Side-chain substitutions in an antibody Fv directed at a four-helix bundle

A glutamine near the end of a helix, flanked by hydrophobic and charged residues, marks the site considered here on a four-helix bundle protein from Flavobacteriales. All structures and binding changes come from computational assessment of predicted interfaces, and none is measured.

Target: MIISVKLAPETLFLVHKVLLDEIQTKPADTRAKKALKSILIELFNVFVKKCISYGNSPNGRSRTVNLKYYQADKLCDILCSLLQSASFGMNEYNKLDMLKNELHQKLL

Starting Fv: VH: EVQLQESGAELVRPGTSVKMSCKAAGYTFTNSYMGWVKQRPGHGLEWIGDINPGNGKINYNEKFKGKATLTADTSSSTAYMQLSSLTSEDSALYYCARRDFPLPIPYDYWGQGTLVTVSA VL: DIVMTQSPASLSASVGETVTITCRASENINKFLTWYQQKQGKSPQLLVYNANILAEGVPSRFSGSGSGTQFSLKINSLQPEDFGSYYCQHSLTLPFTFGTGTKLEIK

Folding the sequences together gives this model.
């Protein structure tokens, strides 16, 4: 099952940064955490490919990101957690909150 | 063009503290981590830690907790590192380096280094 | 901490030769590996990121490869400006440890 979202460049790069920070700052010291981190790395690699593709042809247009159901679910969980605890500017917060809500609806 | 300009060399006494600076230009200072790296002859490069000036988050290598203190001033686009309780082991070249997007690059731009010499 | 081990520690080569430098990680780091070049008396410069992507302005005679725990930097047809030290670094999980370094000297 594929969940698709259409992201403006600013949101695409913002999500990429959020995922990279999660990978780099969250240790995985148990088998369960290692399994979750492997999904996070998979999800990040999807966004890396899109960011590289956009950088090769930066035209301001939105890109479609196709996520497996479990990847979309994980992204939704990460956004939910970060929007509660992290300090974002208003514009960044709104972009991430809109994406979180879109993912939540599509996962139902 | 990204530029990182570090403060000048320091000659200091054991047991004192030193504070060095890294002034950033050519990018949005609050959108990236600023990292700090130690280089001693024969010991290669050691990661000290980094700071995100946008949200104030700081990550330290456990080896340098209590030794290094990272701060940033967004109004001057300047990151700082203070080293405390200096010993001869702290004599080194210290680099600042930017960790930025869109790609998983730890450090794409580096300062010229601040030489710290701890001498009795 | 993830330990990064480079080999060889030093290498002598002539202009025009092809050399390969290796970097091993103590844990799987996927493609979260970066190569830096440091010329004598200069700061490190980004050379390769994400294991195999050349930084802007880096000549195509450089190439990076690998994933997981084994990585290589290959330099085809060495030029005089390529001599210096090379470091790998992982960026999977804090702390972002560096490799032990490889010094490339003119023969």
């Amino acid at each position: 099952m594929i969940i698709s979202v259409k992201l403006a460049p600013e949101t695409l790069f913002l999500v990429h940064k959020v995922l990279l920070d999660e990978i780099q700052t969250k240790p995985a010291d148990t088998r369960a955490k290692k399994a979750l981190k492997s999904i996070l790395i998979e999800l990040f690699n999807v966004f890396v490919k899109k960011c590289i593709s956009y950088g090769n042809s930066p035209n301001g247009r939105s890109r479609t990101v196709n996520l497996k159901y479990y990847q979309a679910d994980k992204l939704c969980d990460i956004l939910c957690s970060l929007l509660q605890s992290a300090s974002f500017g208003m514009n960044e917060y709104n972009k991430l909150d809109m994406l979180k809500n879109e993912l939540h609806q599509k996962l139902l | 063009e990204v530029q990182l300009q570090e403060s000048g060399a320091e000659l200091v006494r054991p047991g004192t503290s030193v504070k060095m600076s890294c002034k950033a230009a050519g990018y949005t200072f609050t959108n990236s981590y600023m990292g700090w790296v130690k280089q001693r002859p024969g010991h290669g490069l050691e990661w000290i830690g980094d700071i995100n000036p946008g949200n104030g988050k700081i990550n330290y290598n456990e080896k340098f907790k209590g030794k290094a203190t990272l701060t940033a001033d967004t109004s001057s686009s300047t990151a700082y590192m203070q080293l405390s309780s200096l010993t001869s082991e702290d004599s080194a070249l210290y680099y600042c380096a930017r960790r930025d997007f869109p790609l998983p690059i730890p450090y794409d731009y580096w300062g010229q280094g601040t030489l710290v010499t701890v001498s009795a | 901490d993830i330990v990064m081990t480079q080999s060889p520690a030093s290498l002598s080569a002539s202009v025009g030769e092809t050399v390969t430098i290796t970097c091993r990680a103590s844990e799987n780091i996927n493609k979260f590996l970066t190569w830096y070049q440091q010329k004598q008396g200069k700061s490190p410069q980004l050379l390769v990121y994400n294991a195999n992507i050349l930084a802007e302005g880096v000549p195509s005679r450089f190439s990076g490869s690998g994933s997981g725990t084994q990585f290589s930097l290959k330099i085809n047809s060495l030029q005089p400006e390529d001599f210096g030290s090379y470091y790998c670094q992982h960026s999977l999980t804090l702390p972002f440890t560096f490799g032990t370094g490889t010094k490339l000297e003119i023969k």

Numbering is sequential along each chain, and residues without a VH or VL label belong to the target. The glutamine, Gln24, initially hydrogen-bonds to VH Arg99 and to the backbones of VL Ser91 and VL Leu94. The starting Fv is the first lead.

1. In VL F32W/T93L, the original CDR-L1 phenylalanine rests on Leu20, Ile23 and Phe44, while the CDR-L3 threonine grazes Ile23, Gln24 and Lys37. The variant's predicted grip is tighter, and it becomes the current lead. VL Trp32 keeps the hydrophobic contacts and adds Gln24, and VL Leu93 reaches Pro27, although VH loses contacts with Lys17 and Thr25. Broader nonpolar coverage may help, but neither substitution can be credited alone.

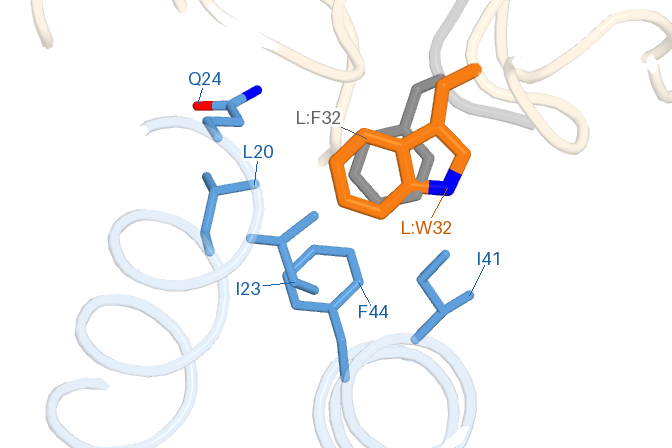
VL F32W beside Leu20, Ile23, Gln24, Ile41 and Phe44, with the old side chain gray, the new one orange and target residues blue. Here and below, any dashes link polar atoms that lie close in one sampled model; only those that persist from model to model count as bonds in the text.

2. VL S91T/L93Q alters the CDR-L3 serine whose backbone bonds to Gln24 and the leucine lying against Pro27. The pair greatly weakens predicted binding and is discarded. No reliable bound arrangement emerges. Losing nonpolar contact with the target loop could contribute, though the effects cannot be separated.

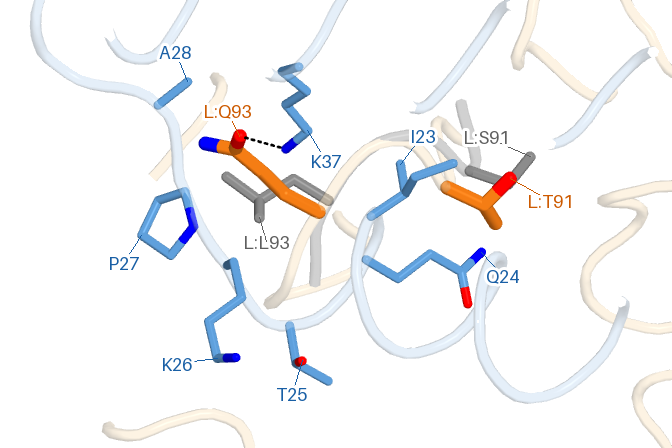
VL S91T/L93Q near target residues Ile23 to Ala28 and Lys37.

3. VL W32V/F96Q replaces the tryptophan covering Leu20, Ile23, Gln24 and Phe44, and the CDR-L3 phenylalanine against Gln24. This sequence is predicted to bind far more loosely, so the lead stands. The model cannot place it confidently, plausibly because both aromatic surfaces around Gln24 disappear together.

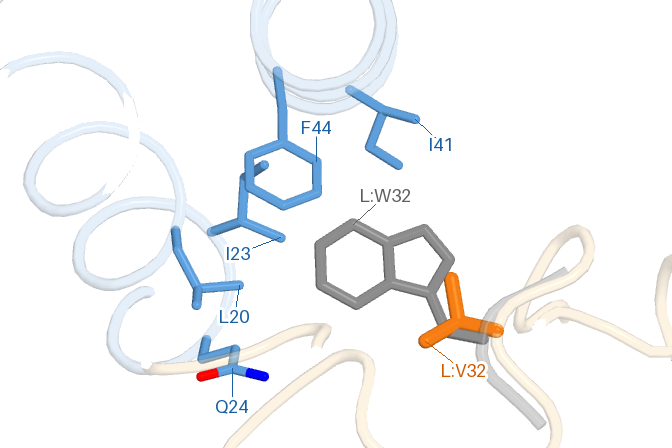
VL W32V, laid onto the earlier design's pose, with Leu20, Ile23, Gln24, Ile41 and Phe44.

4. Consider VH P102L, at a CDR-H3 proline that touches Phe13, His16 and Cys51 and bonds to His16 through its backbone. Predicted affinity rises, and the substitution is carried forward. Leucine retains only the His16 interactions, and a salt bridge between VH Lys57 and Asp21 is lost. The contacts do not explain the gain; a less constrained loop might.

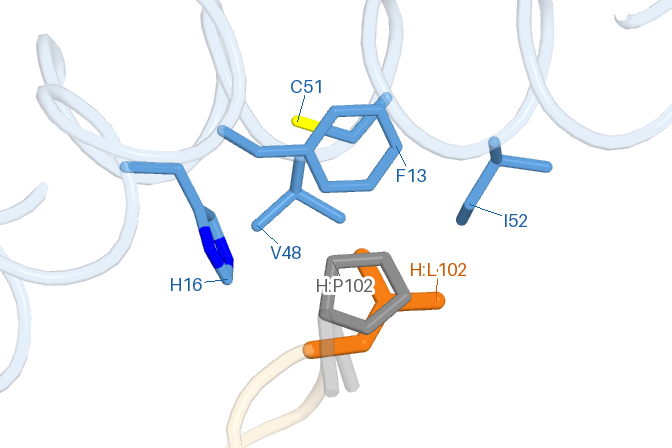
VH P102L among Phe13, His16, Val48, Cys51 and Ile52.

5. VH L102P with VL L92A restores the proline at the His16 contact and shortens a CDR-L3 leucine that brushes Ile23, Gln24 and Ile41. The modelled interaction becomes much weaker, and the pair is dropped. No dependable pose is found. Since an earlier lead docked with this proline, suspicion falls on VL L92A, whose leucine may support the loop.

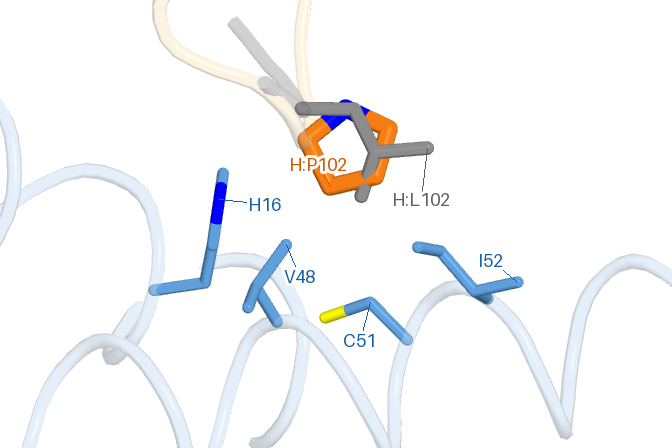
VH L102P near His16, Val48, Cys51 and Ile52.

6. VH N52D changes a CDR-H2 asparagine that only just reaches Lys17. With it installed, the Fv is predicted to be a superior binder and becomes the current lead. The aspartate forms a salt bridge with Lys17, probably turning a marginal contact into a useful one.

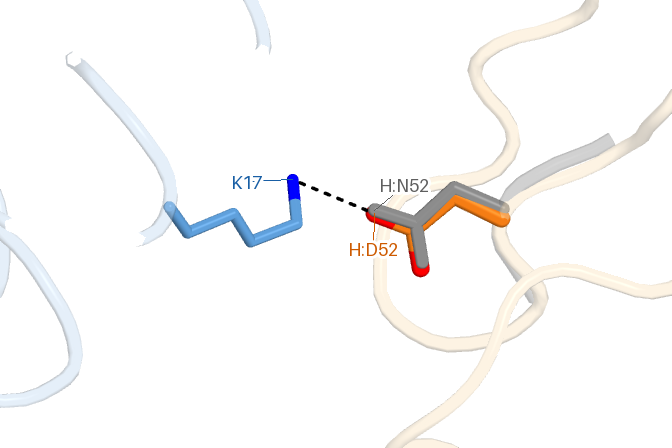
VH N52D beside Lys17.

7. VH D52Y exchanges that salt-bridging aspartate for tyrosine. The predicted grip is about the same, and aspartate stays. The ring packs against Lys17, suggesting that the lysine can be engaged through either its charge or its long aliphatic stem.

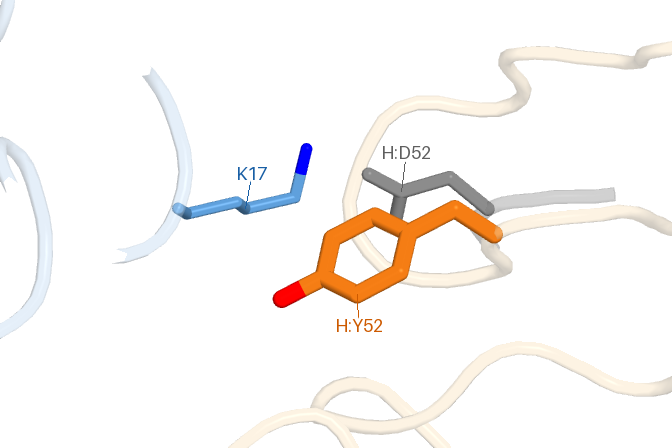
VH D52Y beside Lys17.

8. VL L94Q concerns the CDR-L3 residue whose backbone pairs with that of Gln24. It leaves predicted binding essentially unchanged and is not retained. The hydrogen bond persists, as is reasonable for an interaction that uses neither side chain.

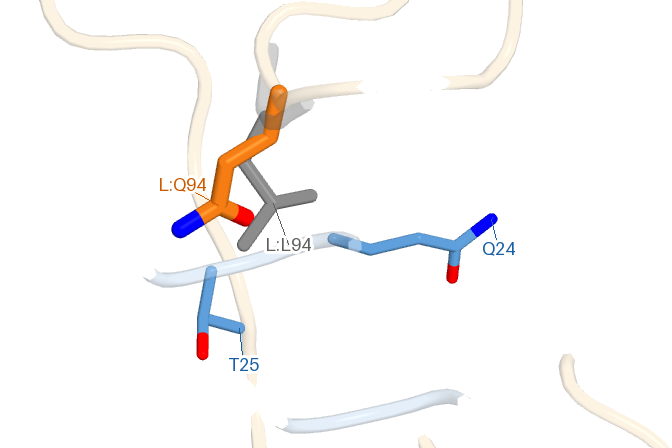
VL L94Q with Gln24 and Thr25.

9. VH P53L replaces a CDR-H2 proline with no consistent target contact. The resulting sequence is predicted to bind more tightly and takes the lead. The new leucine also stays clear of the target, but VH Leu102 now meets Val48. Any benefit is presumably indirect, perhaps through loop positioning.

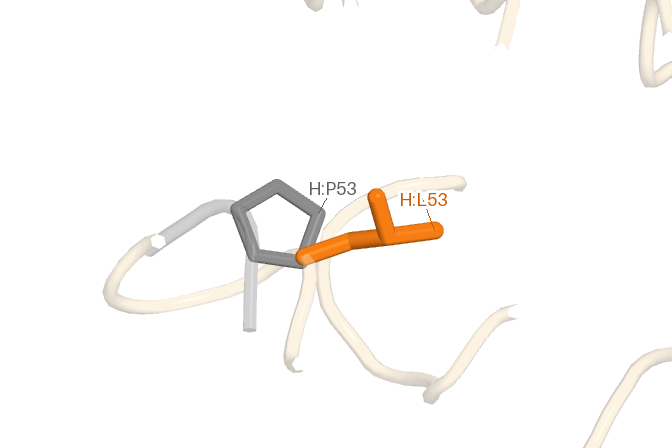
VH P53L, with no target residue close enough to draw.

10. Consider VH Y33Q with VL N30L, replacing a CDR-H1 tyrosine hydrogen-bonded to Asp21 and a CDR-L1 asparagine against Ile41. Computed affinity falls, and the lead is kept. VL Leu30 still touches Ile41, whereas VH Gln33 makes no lasting contact. VH Lys57 regains Asp21, but VL Trp32 leaves Gln24. Losing the tyrosine is a plausible cause, although it is not tested alone.

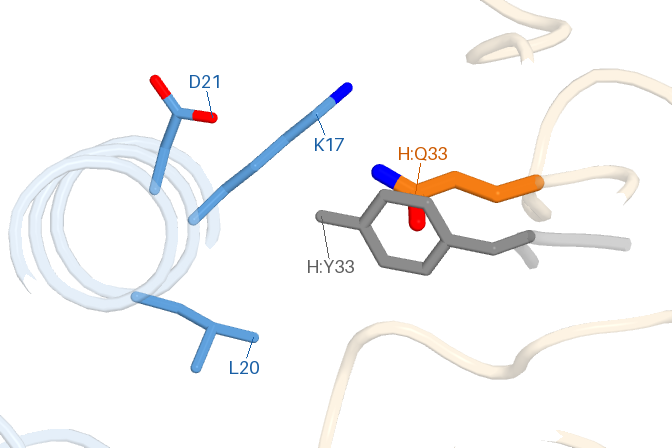
VH Y33Q near Lys17, Leu20 and Asp21.

11. VH G54K adds a side chain at a CDR-H2 glycine lacking any regular target contact. The modelled interaction is neither appreciably stronger nor weaker, so glycine remains. The lysine merely skims Glu92, apparently too peripherally for the opposite charges to matter.

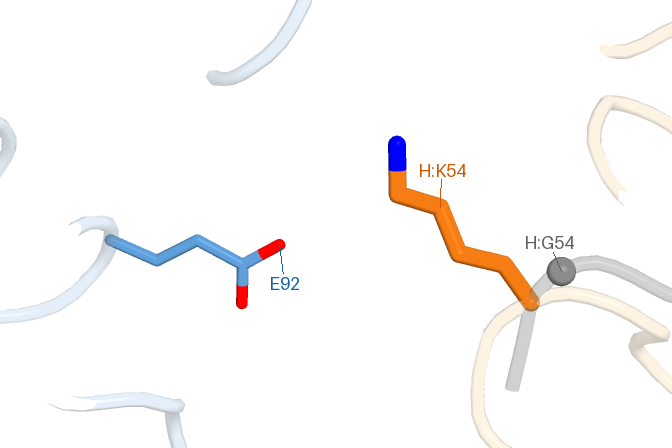
VH G54K near Glu92.

12. VL N52D alters a CDR-L2 asparagine that has no stable contact with the target. With it installed, the Fv is predicted to be a roughly equivalent binder, and the lead stands. The aspartate likewise finds no partner, which probably explains the indifference.

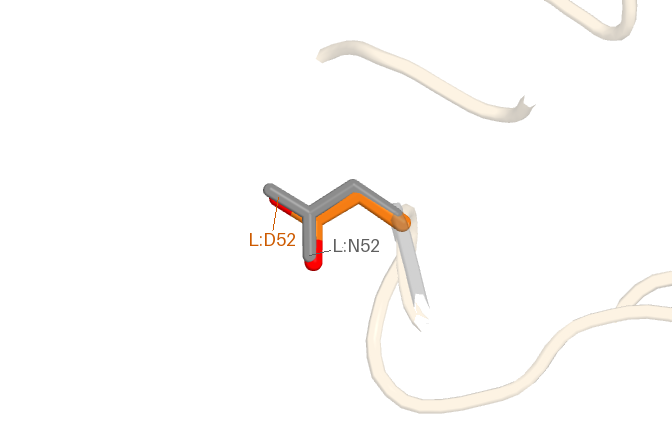
VL N52D, with no target residue within drawing range.

13. VL N52D/S91T combines that substitution with one at the serine whose backbone bonds to Gln24. The predicted grip is tighter, and both are carried forward. VL Thr91 preserves the bond and VL Asp52 remains unengaged, while VH Leu102 loses its His16 hydrogen bond and Val48 contact. Because VL N52D alone is neutral, the threonine or the combination seems responsible, for reasons the contacts do not reveal. This also casts suspicion on VL L93Q in variant 2.

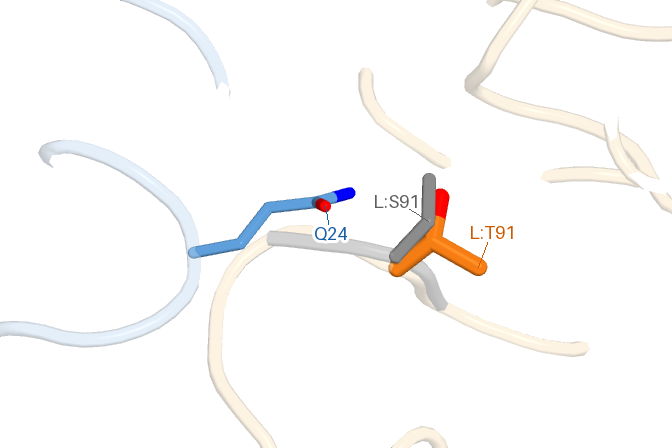
VL S91T beside Gln24.

14. VL F96Y adds a hydroxyl to the ring lying against Gln24. It sharply weakens predicted binding and is set aside. Tyrosine keeps the packing and even hydrogen-bonds to Gln24, so the contacts leave the loss unexplained. This position may accommodate polar groups poorly.

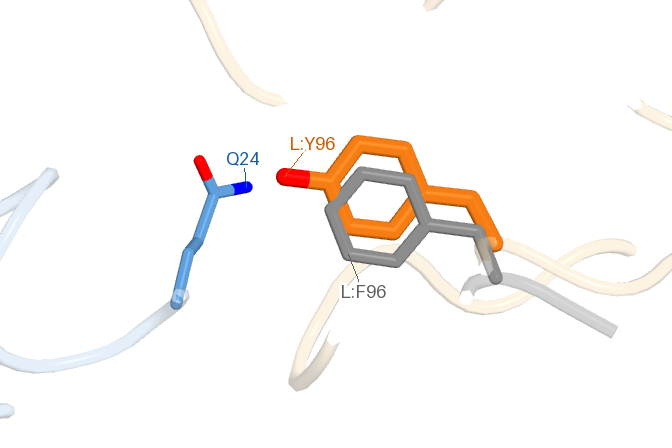
VL F96Y beside Gln24.

15. VL W32L/F96K replaces the tryptophan spanning Leu20, Ile23, Gln24 and Phe44, together with the phenylalanine on Gln24. The sequence is predicted to bind far more loosely and is not kept. As in variant 3, no credible pose results. Reduced aromatic coverage and a possibly buried charge could both contribute.

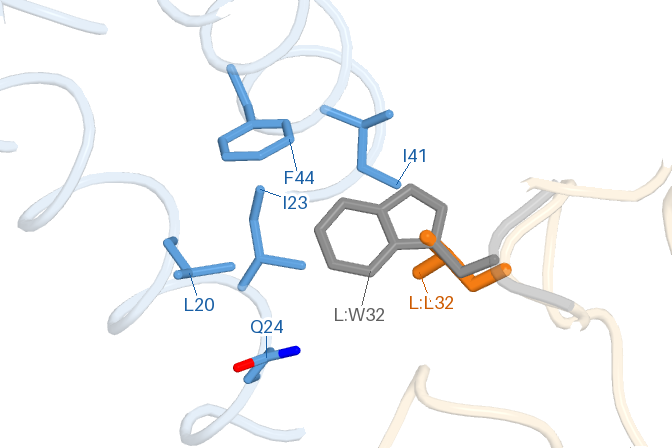
VL W32L, superimposed on the earlier design's pose, with Leu20, Ile23, Gln24, Ile41 and Phe44.

16. Consider VH P104K, at a CDR-H3 proline seated on Leu20 and Phe44. Predicted affinity is lowered, and proline stays. Lysine makes no sustained contact, although VH Leu102 recovers its His16 bond and VH Leu103 meets Ile52. A flexible, charged side chain probably suits this hydrophobic patch poorly.

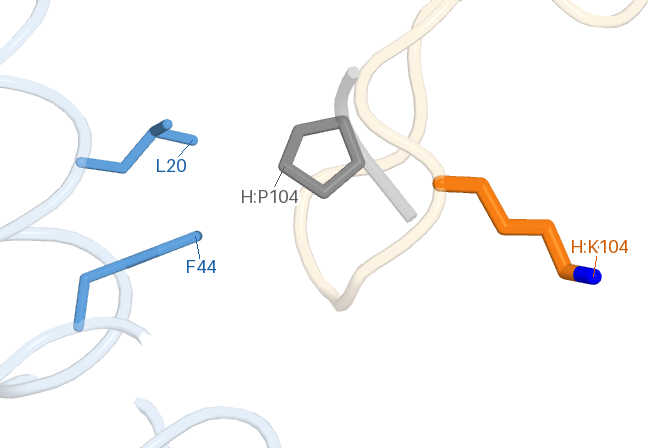
VH P104K near Leu20 and Phe44.

17. VL F96D puts aspartate in place of the ring against Gln24. The modelled interaction becomes far weaker, leaving the lead unchanged. Aspartate scarcely reaches Gln24, which also loses its hydrogen bond to VH Arg99 and its contact with VL Trp32. The phenylalanine thus appears to help organize the surroundings of the glutamine.

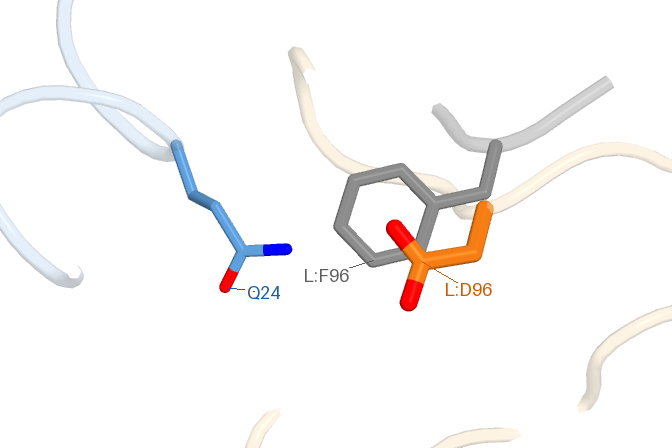
VL F96D beside Gln24.

The best design is variant 13, which carries VH N52D/P53L/P102L and VL F32W/N52D/S91T/T93L. It is predicted to bind far better than the starting Fv, with a confidently modelled interface.

Final Fv: VH: EVQLQESGAELVRPGTSVKMSCKAAGYTFTNSYMGWVKQRPGHGLEWIGDIDLGNGKINYNEKFKGKATLTADTSSSTAYMQLSSLTSEDSALYYCARRDFLLPIPYDYWGQGTLVTVSA VL: DIVMTQSPASLSASVGETVTITCRASENINKWLTWYQQKQGKSPQLLVYNADILAEGVPSRFSGSGSGTQFSLKINSLQPEDFGSYYCQHTLLLPFTFGTGTKLEIK

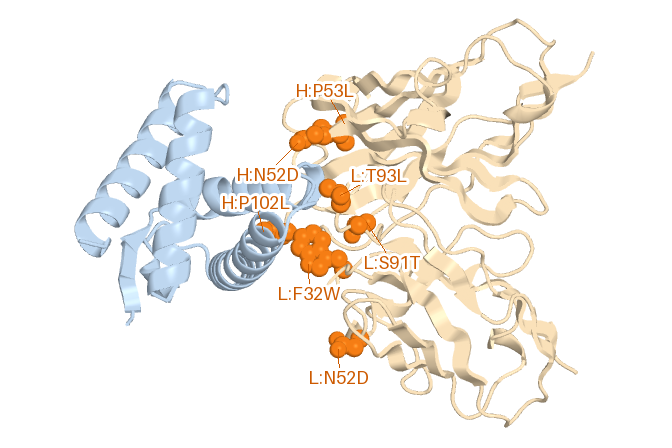
The final complex, with the target pale blue, the Fv pale orange and side chains differing from the start as orange spheres.

The predictions favor a binder that encloses Gln24, with hydrogen bonds from VH Arg99 and the backbones of VL 91 and 94, and packing from VL Trp32 and VL Phe96. Threonine suits VL 91, at least alongside VL Asp52, while VL 94 accepts leucine or glutamine. Nonpolar side chains are favored on either side: VL Trp32 and VH Pro104 over Leu20 and Phe44, VL Leu93 along Thr25 to Pro27, and VH Leu102 against Phe13 and Cys51. At the charged edge, Lys17 accepts aspartate or tyrosine at VH 52, and VH Tyr33 supplies a hydrogen bond to Asp21. Leucine at VH 53 appears to help indirectly.

The predictions argue against polar or charged replacements for VL Phe96, even tyrosine, and against lysine at VH 104. Shrinking VL Trp32 or VL Leu92, or replacing VH Tyr33 or VL Leu93 with glutamine, also looks unfavorable, although that evidence comes from paired substitutions.